The target is a RanBP2-type domain-containing protein from Fusarium: MIETYDKPPETILFWQCRQRLDTKTKCKYLNNKENMTCNGCKSKRGKGDVALDQYKRKIGVLQKVEGVVEYWEHLEPKDSIQEGGTGV

The starting binder is an antibody Fv: VH: QVQLVQSGGGLVQPGGSLRVSCAASGFTLGDYDMDWVRQAPGKGFEWVGRSESKAQGFTTEYAASVRGRFTISRHTSEDLLYLELNTVKTEDTAVYFCARGKPQRGFPPLQELLFDIWGQGTMVTVSS VL: DIQMTQSPSSVSASVGDRVIITCRASQGIDNDLAWYQQKPGRAPRLLIYDADDLESGVPSRFSGRGSGTEFTLTINSLQPEDFATYYCQQDDDYLPTFGGGTKVEIK

This is the structural model for those sequences.
């Protein structure tokens, strides 16, 4: 079971819509965190949508919505801990 | 025909600066996300950064390895894209490509995060 | 970042051979994978997008398969112009990453 939280990661600034537009196409529209509806495809923020930080790194995934409550998986961005970070 | 033609580049000392240019023909540059991608000699590709299309406000994003040192800009009326490399390091030695984001099938202005048109590449050599 | 691993790093083949190149992602990327061909001294050329869709103008001997974490590029009946280096790229993440490349060279 994936551990989830009832709010997005604290550093969220954007979210990327991941909703299917057709059998071959996902929406990838970038939305400000305040928007609850995608400005691209008009879907409500829902399962599969991705939270992004100020550098647009993936920091969370929306796992389910129950009523008005969103449940998010929280992820640590890998480039903040990258091995090459020592000296680069 | 649709193409990207690059210019600039060359030899630069560590800590120095230079600019690489990318000119669009056959399409309006401002309608597309435009990326810079580099390839070190004998190596694979590393994404450098993106200037988003006019629809997304021409905002920019950079790889962690170059953030704070490189700047992407556009000359909107001339269909030109620039990469300014500042405070360069020897590990910045690479061929630099500009690349056009592929339009998402059937859903403009949405864009894929992959590249359907590439410039010919510009060599940048950082050496003392 | 999503790490992309290609195998093999090189393959020797003859004209007419079937060549299969593999790309693995460090996490699930659905079908958000592109394949590029690059000849020496040249820019890359997009071949395949969305794992299995052929870019316009690309010969039908090229095909892609896969989803999730494992992907393949197949060249059916290798032609002289197909000797090149092939790269995969994920576009699932806003920050794209590339595989290390597979060089297809003449046997």
């Amino acid at each position: 079971m994936i551990e989830t939280y009832d709010k997005p990661p604290e550093t969220i600034l954007f979210w990327q819509c991941r909703q299917r537009l057709d059998t071959k196409t996902k929406c990838k529209y970038l939305n400000n965190k305040e928007n609850m509806t995608c400005n691209g495809c008009k879907s409500k923020r829902g399962k599969g949508d991705v939270a992004l930080d100020q550098y647009k790194r993936k920091i969370g995934v929306l796992q389910k919505v129950e009523g008005v409550v969103e449940y998010w998986e929280h992820l640590e961005p890998k480039d903040s801990i990258q091995e090459g970070g020592t000296g680069v | 025909q649709v193409q990207l033609v690059q210019s600039g580049g060359g030899l630069v000392q560590p800590g120095g600066s230079l600019r690489v240019s990318c000119a669009a023909s056959g399409f309006t540059l401002g309608d597309y996300d435009m990326d810079w991608v580099r390839q070190a000699p004998g190596k694979g590709f590393e994404w450098v950064g993106r200037s988003e299309s006019k629809a997304q406000g021409f905002t920019t994003e950079y790889a962690a390895s170059v953030r704070g040192r490189f700047t992407i800009s556009r000359h909107t009326s001339e269909d030109l894209l620039y990469l300014e490399l500042n405070t360069v390091k020897t590990e910045d030695t690479a061929v630099y490509f500009c690349a056009r984001g592929k339009p998402q099938r059937g859903f403009p202005p949405l864009q894929e995060l992959l590249f359907d048109i590439w410039g010919q590449g510009t060599m940048v050599t950082v050496s003392s | 970042d999503i790490q992309m691993t290609q195998s093999p790093s090189s393959v020797s083949a003859s004209v007419g051979d079937r060549v299969i190149i593999t790309c693995r992602a460090s996490q699930g990327i659905d079908n958000d994978l592109a394949w590029y061909q690059q000849k020496p001294g040249r820019a890359p050329r997009l071949l395949i997008y969305d794992a299995d869709d052929l870019e316009s103008g690309v010969p039908s001997r090229f095909s892609g398969r896969g989803s999730g974490t494992e992907f393949t590029l197949t060249i059916n009946s290798l032609q002289p112009e197909d000797f090149a280096t092939y790269y995969c790229q994920q576009d699932d993440d806003y920050l794209p990453t590339f595989g290390g490349g597979t060089k297809v060279e003449i046997k």

The site is rich in positive charge, with Arg18, Lys24, Lys26, Lys28, Lys56 and Arg57 in loops that also carry Leu21, Cys27, Tyr29 and Gly40. Strands contribute Gln16, Leu30 and Leu52.

Binder residues are prefixed H: (heavy) or L: (light), and target residues have no prefix. Numbering runs sequentially along each chain. Each design is made from, and compared with, the reference: the best design so far, initially the starting Fv. All structures and outcomes here are computed predictions, with no measurements behind them.

## Design 1

What does H:Phe107Gln + L:Leu95Phe do?

Prediction: It ranks about the same, so the reference stays. In CDR-H3, glutamine keeps the phenylalanine's contact with Leu21 but loses Asp22 and Thr25. In CDR-L3, the larger L:Phe95 reaches Lys56 as well as Arg57. The losses and gains may offset each other.

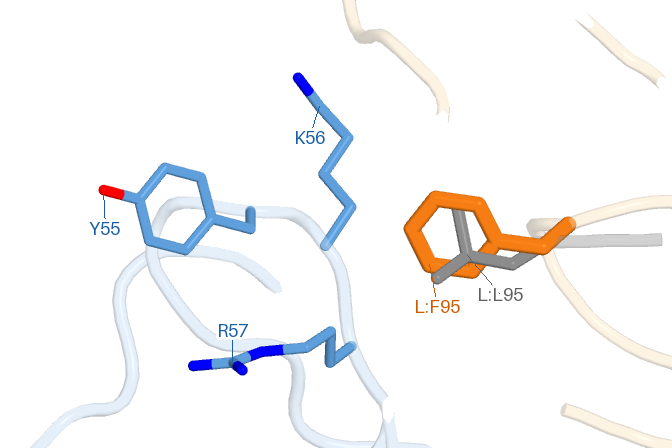
L:Leu95Phe, with the old side chain gray, the new one orange, and target Tyr55, Lys56 and Arg57 blue. Each close-up shows one of several predicted models, with close polar atoms joined by dashes; the text goes by what most predictions agree on, which may be fewer bonds.

## Design 2

How does H:Arg105Lys + H:Phe107His fare?

Prediction: The ranking hardly moves, and neither mutation is kept. Lysine removes the close approach between H:Arg105 and the likewise positive Lys24, while histidine retains only Leu21 among the phenylalanine's partners. Reduced repulsion may be balanced by reduced packing.

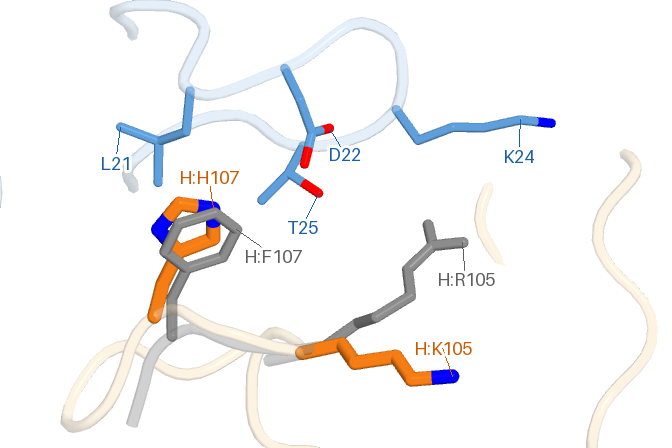
H:Arg105Lys + H:Phe107His beside Leu21, Asp22, Lys24 and Thr25.

## Design 3

What follows from H:Leu113Ile + L:Asp92Phe?

Prediction: The pair ranks far worse and is dropped. In CDR-L3, phenylalanine keeps the backbone hydrogen bond to Arg18 but forfeits the aspartate's salt bridges to Arg18 and Lys26. Either side chain at H:113, in CDR-H3, only grazes Gln16. A bulky nonpolar ring may suit the charged patch poorly, though neither mutation is tested alone.

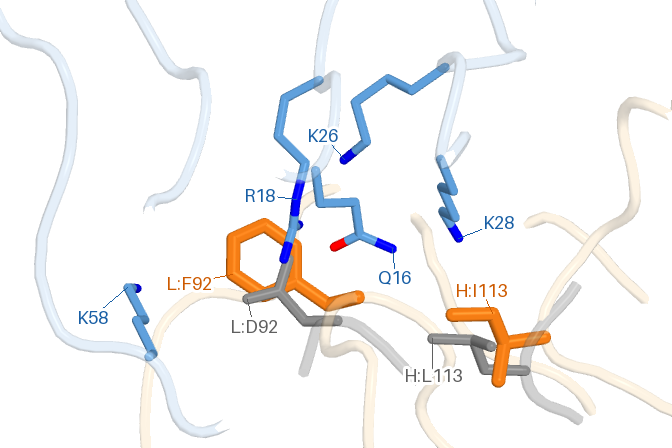
H:Leu113Ile + L:Asp92Phe with Gln16, Arg18, Lys26 and Lys28.

## Design 4

Where does H:Pro109His rank?

Prediction: It ranks better and becomes the reference. This CDR-H3 proline has no lasting target contact, whereas histidine hydrogen-bonds to the backbone of Gly40. Neighboring H:Leu110 now rests against Gly40 too. A glycine leaves its backbone accessible, and reaching it plausibly explains the gain.

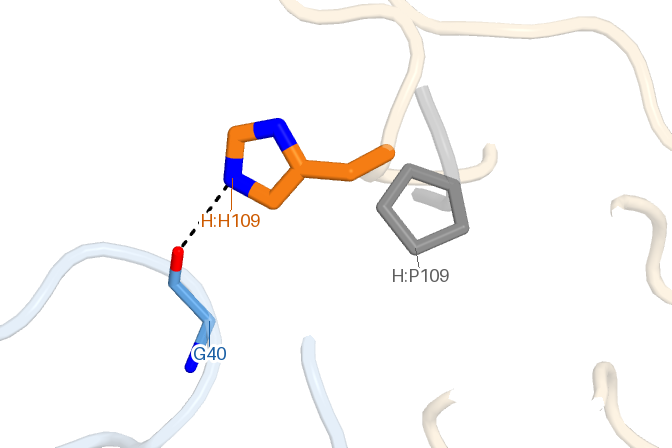
H:Pro109His next to Gly40.

## Design 5

What is the effect of L:Asp92Gly?

Prediction: It ranks about level with the reference, which stays. The salt bridges to Arg18 and Lys26 go, the backbone bond to Arg18 remains, and L:Tyr94 gains contact with Leu52. This charge seems dispensable, so its loss alone probably does not explain Design 3.

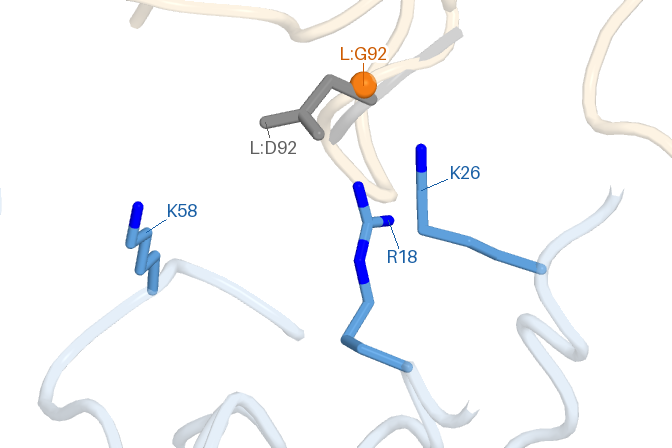
L:Asp92Gly with Arg18, Lys26 and Lys58.

## Design 6

How does L:Asp32Glu compare?

Prediction: The rank is essentially unchanged, as is the reference. The longer CDR-L1 acid keeps its salt bridge to Lys28 but now merely lies against Lys26, while L:Asp30 pairs with Arg20. Charge pairing appears to be redistributed without net benefit.

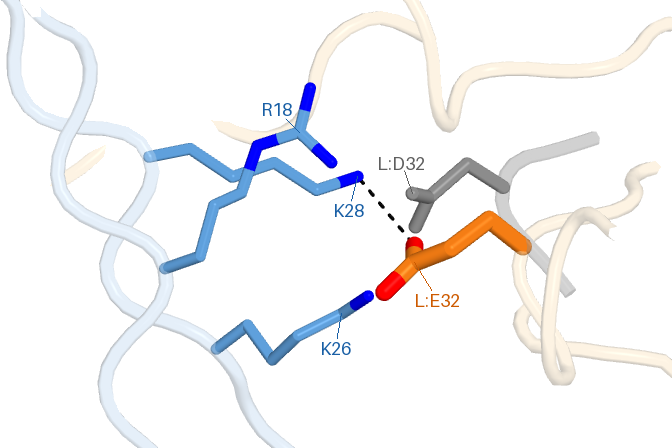
L:Asp32Glu among Arg18, Lys26 and Lys28.

## Design 7

What about H:Asp33Asn + L:Asp32Glu?

Prediction: This also ranks about the same and is set aside. The glutamate behaves as in Design 6. In CDR-H1, neither aspartate nor asparagine at H:33 holds a target contact, consistent with that charge mattering little.

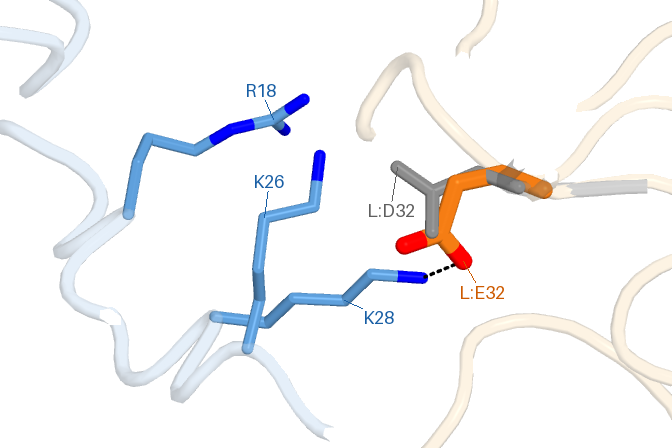
L:Asp32Glu beside Arg18, Lys26 and Lys28.

## Design 8

What comes of L:Asn31Thr + L:Asp91Gly?

Prediction: It ranks roughly even, leaving the reference in place. Threonine loses the asparagine's faint contact with Lys24. Glycine keeps the backbone hydrogen bond to Lys28, but that lysine loses its salt bridges with L:Asp91 and H:Glu112. The contacts do not explain why this costs so little.

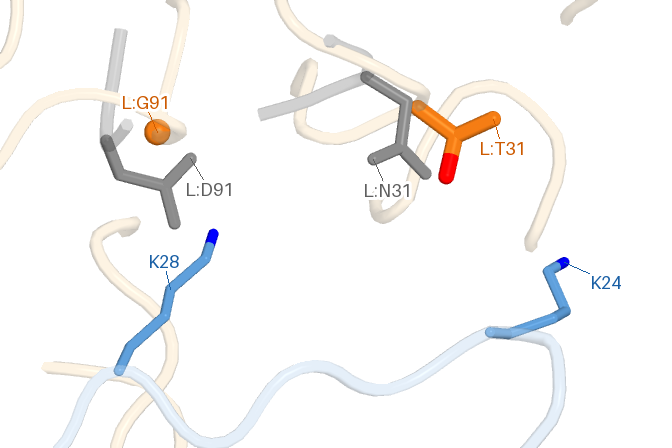
L:Asn31Thr + L:Asp91Gly with Lys24 and Lys28.

## Design 9

How does H:Phe107Leu + H:Leu110Pro fare?

Prediction: It ranks worse and is not kept. H:Leu110 lies against Cys27, Tyr29 and Gly40, and proline gives up that whole patch. H:His109 trades its Gly40 hydrogen bond for packing, while H:Leu107 keeps Leu21 but loses Thr25. Since other H:107 substitutions are tolerated, the short, rigid proline is the likelier cause.

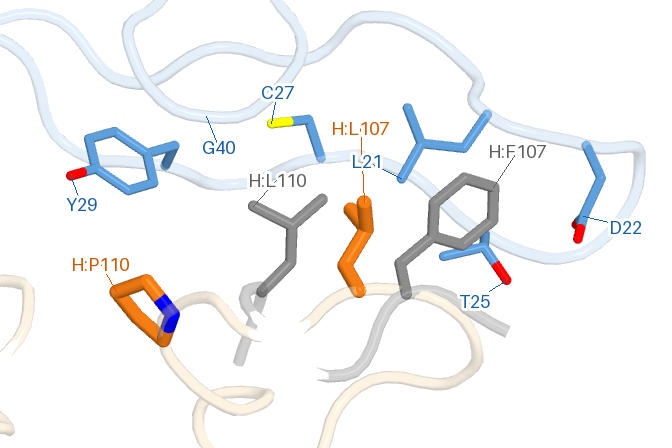
H:Phe107Leu + H:Leu110Pro with Leu21, Thr25, Cys27, Tyr29 and Gly40.

## Design 10

What does L:Asp32Tyr + L:Leu95Thr do?

Prediction: The reference holds, as this design ranks worse. Tyrosine lies against Lys26 and Lys28 but cannot replace the aspartate's salt bridges. Threonine loses the leucine's light touch on Lys56 and Arg57. The binder shifts, and L:Asp92 unpairs from Lys26. An acid at L:32 may help position the light chain.

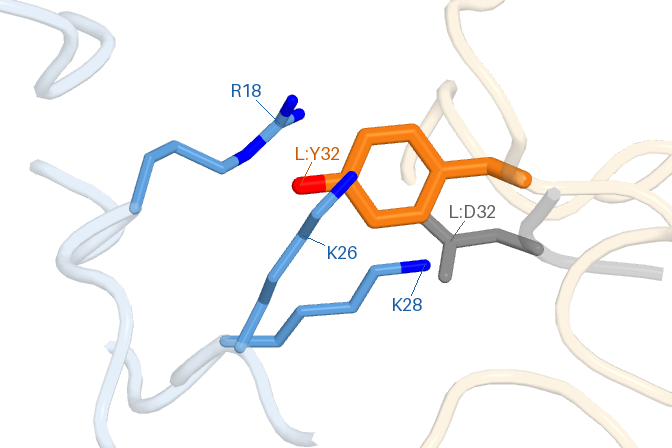
L:Asp32Tyr near Arg18, Lys26 and Lys28.

## Design 11

Where does L:Asp32Glu + L:Asp92Asn rank?

Prediction: The pair ranks better and is carried into the new reference. Asparagine keeps the backbone bond to Arg18 while giving up the salt bridges at L:92. L:Glu32 now pairs with Arg18 in place of Lys26 and still holds Lys28, and L:Asp30 also reaches Arg18. Because L:Asp32Glu alone changes little, the gain seems to need the asparagine, perhaps because it frees Arg18 for the CDR-L1 acids.

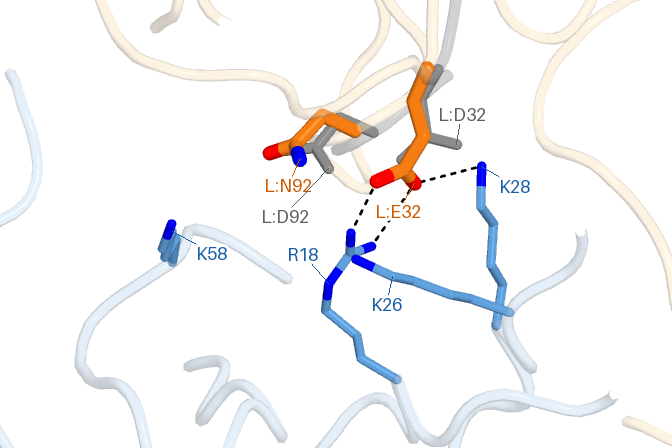
L:Asp32Glu + L:Asp92Asn with Arg18, Lys26 and Lys28.

## Design 12

What follows from H:Phe107Leu + H:Leu113Ser?

Prediction: This one ranks worse and is discarded. In the reference, H:Phe107 meets Leu21 and H:Leu113 leans on Lys28, but neither smaller replacement holds a contact. H:His109 and H:Leu110 also let go of Gly40, suggesting that CDR-H3 sits less snugly with less nonpolar bulk.

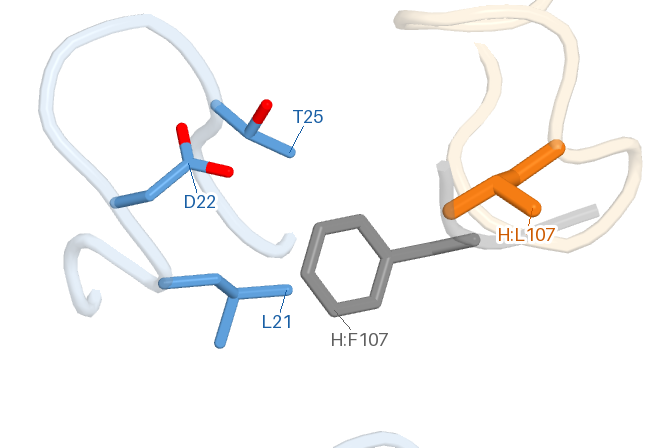
H:Phe107Leu beside Leu21, Asp22 and Thr25.

## Design 13

How does H:Leu110Ile + L:Tyr94Asp compare?

Prediction: It ranks far worse, so the reference stays. Isoleucine gains Cys41 but loses Tyr29, and in CDR-L3, aspartate only brushes the Lys56 that tyrosine rests against. The binder moves, breaking the H:Ala55 backbone bond to Tyr29 and the H:Glu112 salt bridge to Lys28 despite new bonds to Lys56. Altered branching, the missing ring or both could be responsible.

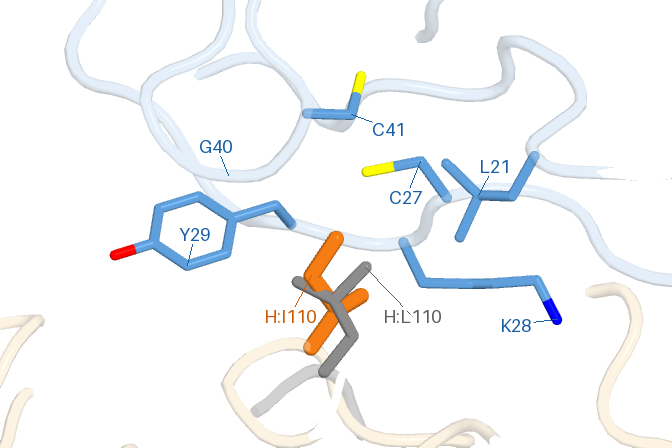
H:Leu110Ile with Leu21, Cys27, Tyr29, Gly40 and Cys41.

## Design 14

What comes of H:Glu52Gly + H:Leu114Tyr?

Prediction: Ranking better, it takes over as the reference. Glycine removes a CDR-H2 glutamate that only skims Leu30 and Lys56, and H:114 in CDR-H3 has no stable target contact before or after. Elsewhere, the H:Thr60 backbone bonds to Lys56 and L:Tyr94 gains Gln16 and Leu30, while H:Glu61 leaves Tyr55. The benefit looks indirect, perhaps from neighbors settling closer, and cannot be assigned to either mutation.

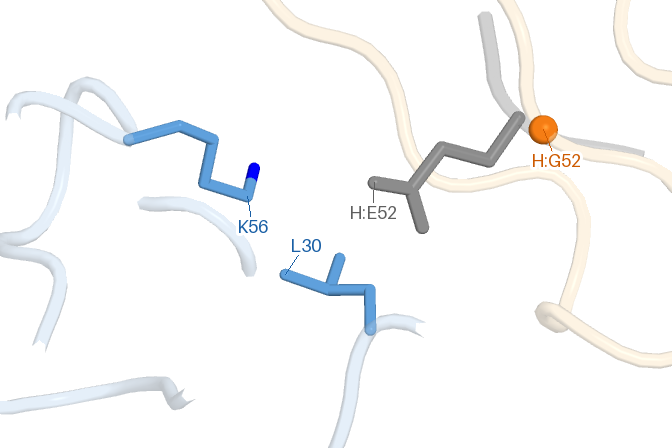
H:Glu52Gly near Leu30 and Lys56.

## Design 15

What is the effect of H:Gln56Arg + H:Leu110Phe?

Prediction: The design ranks far worse and is dropped. In CDR-H2, H:Gln56 hydrogen-bonds to Tyr29 and the Leu30 backbone, whereas arginine scarcely reaches either. Phenylalanine adds Leu21 and Cys41 but loses Cys27. The binder shifts, and H:Ala55, H:Thr60 and H:His109 lose their hydrogen bonds. Extra bulk, or positive charge facing a basic site, may dislodge it.

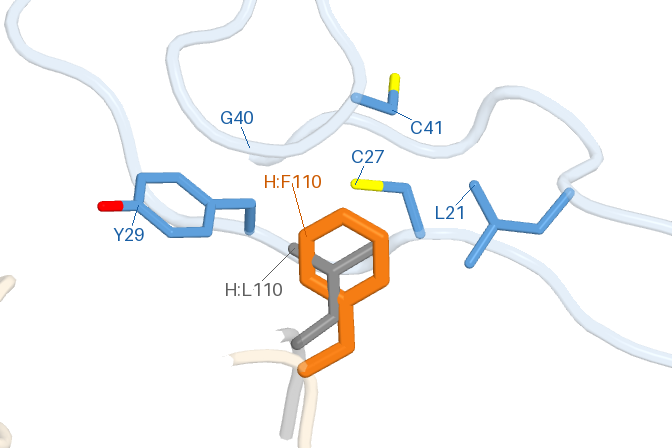
H:Leu110Phe among Leu21, Cys27, Tyr29, Gly40 and Cys41.

## Design 16

What about H:His109Tyr + H:Leu113Gln?

Prediction: Neither is kept, because together they rank far worse. Tyrosine loses the histidine's bond to Gly40, and glutamine swaps the leucine's packing against Lys28 for a hydrogen bond to Gln16. H:Thr60 also releases Lys56. Design 4 suggests that losing histidine matters, though a polar residue at H:113 may add to the cost.

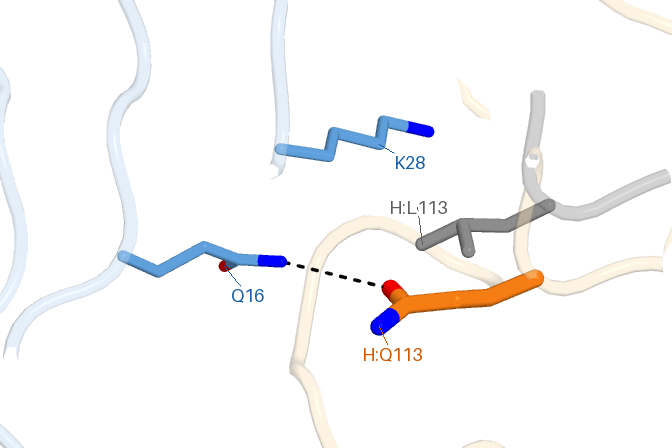
H:Leu113Gln with Gln16 and Lys28.

## Design 17

How does H:Thr59His + H:Leu110Tyr fare?

Prediction: It ranks worse, and the reference stands. In CDR-H2, histidine exchanges a glancing contact with Leu30 for equally faint ones with Phe14 and Asn32. Tyrosine covers the leucine's patch, adds Leu21 and bonds to the Gly40 backbone, but H:His109 loses its own bond there and L:Tyr94 leaves Gln16. The larger ring may compete with its neighbor.

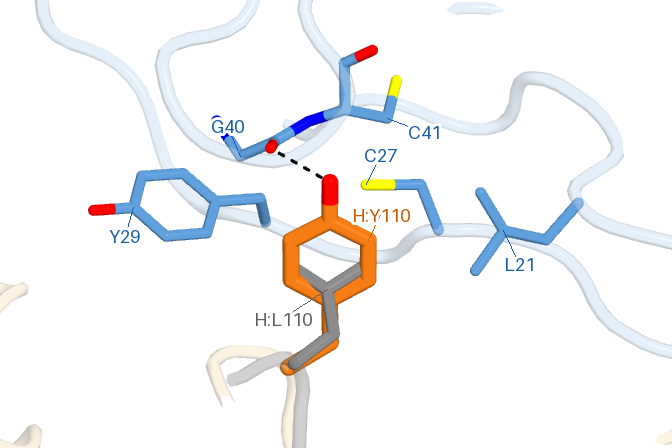
H:Leu110Tyr beside Leu21, Cys27, Tyr29 and Gly40.

## Design 18

What does H:Gln56Tyr + H:Phe107Leu do?

Prediction: The combination ranks worse and is set aside. Tyrosine keeps the glutamine's bond to the Leu30 backbone but not the one to Tyr29, and H:Leu107 loses Leu21. The binder repositions, costing H:Ala55, H:Thr60 and H:Gln104 their hydrogen bonds. As in Design 15, a bigger side chain at H:56 may disturb the fit.

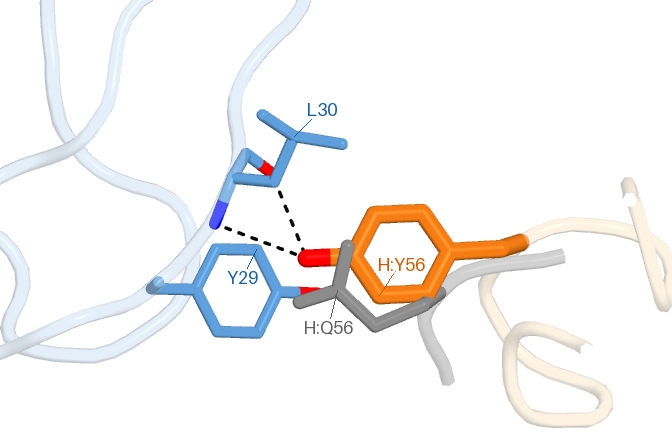
H:Gln56Tyr with Tyr29 and Leu30.

## What the predictions favor

The best overall is Design 14, which ranks far better than the start and has a confidently predicted interface. It carries H:Glu52Gly + H:Pro109His + H:Leu114Tyr + L:Asp32Glu + L:Asp92Asn.

Its sequence is: VH: QVQLVQSGGGLVQPGGSLRVSCAASGFTLGDYDMDWVRQAPGKGFEWVGRSGSKAQGFTTEYAASVRGRFTISRHTSEDLLYLELNTVKTEDTAVYFCARGKPQRGFPHLQELYFDIWGQGTMVTVSS VL: DIQMTQSPSSVSASVGDRVIITCRASQGIDNELAWYQQKPGRAPRLLIYDADDLESGVPSRFSGRGSGTEFTLTINSLQPEDFATYYCQQDNDYLPTFGGGTKVEIK

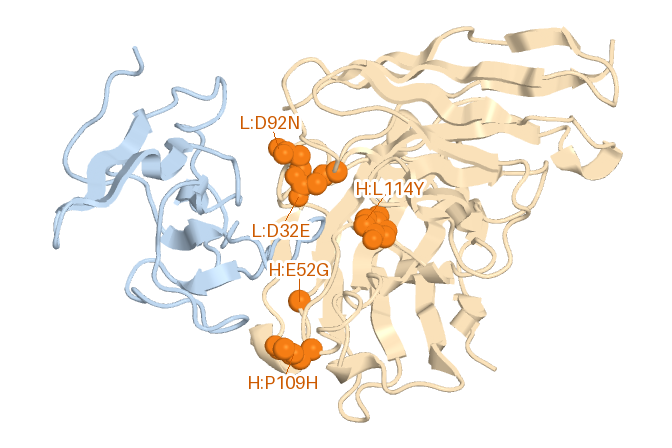
The whole final complex, with the target pale blue, the binder pale orange and the side chains that differ from the start as orange spheres.

The predictions favor an acidic light-chain face against the target's basic loops. L:Asp30, L:Glu32 and L:Asp91 share Arg18, Lys26 and Lys28, while L:Asp52 and L:Asp53 meet Lys24. Not every acid is needed: glycine is tolerated at L:91 or L:92, and neutral L:Asn92 is favored alongside L:Glu32. Aromatic L:Tyr94 spans Gln16, Leu30, Leu52 and Lys56.

On the heavy chain, they favor a close fit. H:His109 and H:Gln56 supply hydrogen bonds to the target backbone, H:Leu110 covers Cys27, Tyr29 and Gly40, and H:Leu113 rests on Lys28. H:Gly52 with H:Tyr114 appears to help indirectly.

Designs rank worse when they replace H:Leu110 or H:Leu113, enlarge H:Gln56, swap H:His109 for tyrosine or L:Tyr94 for aspartate, put leucine at H:107, or place an aromatic ring at L:32 or L:92. These warnings all come from paired mutations, so each marks a risk whose individual cost remains uncertain.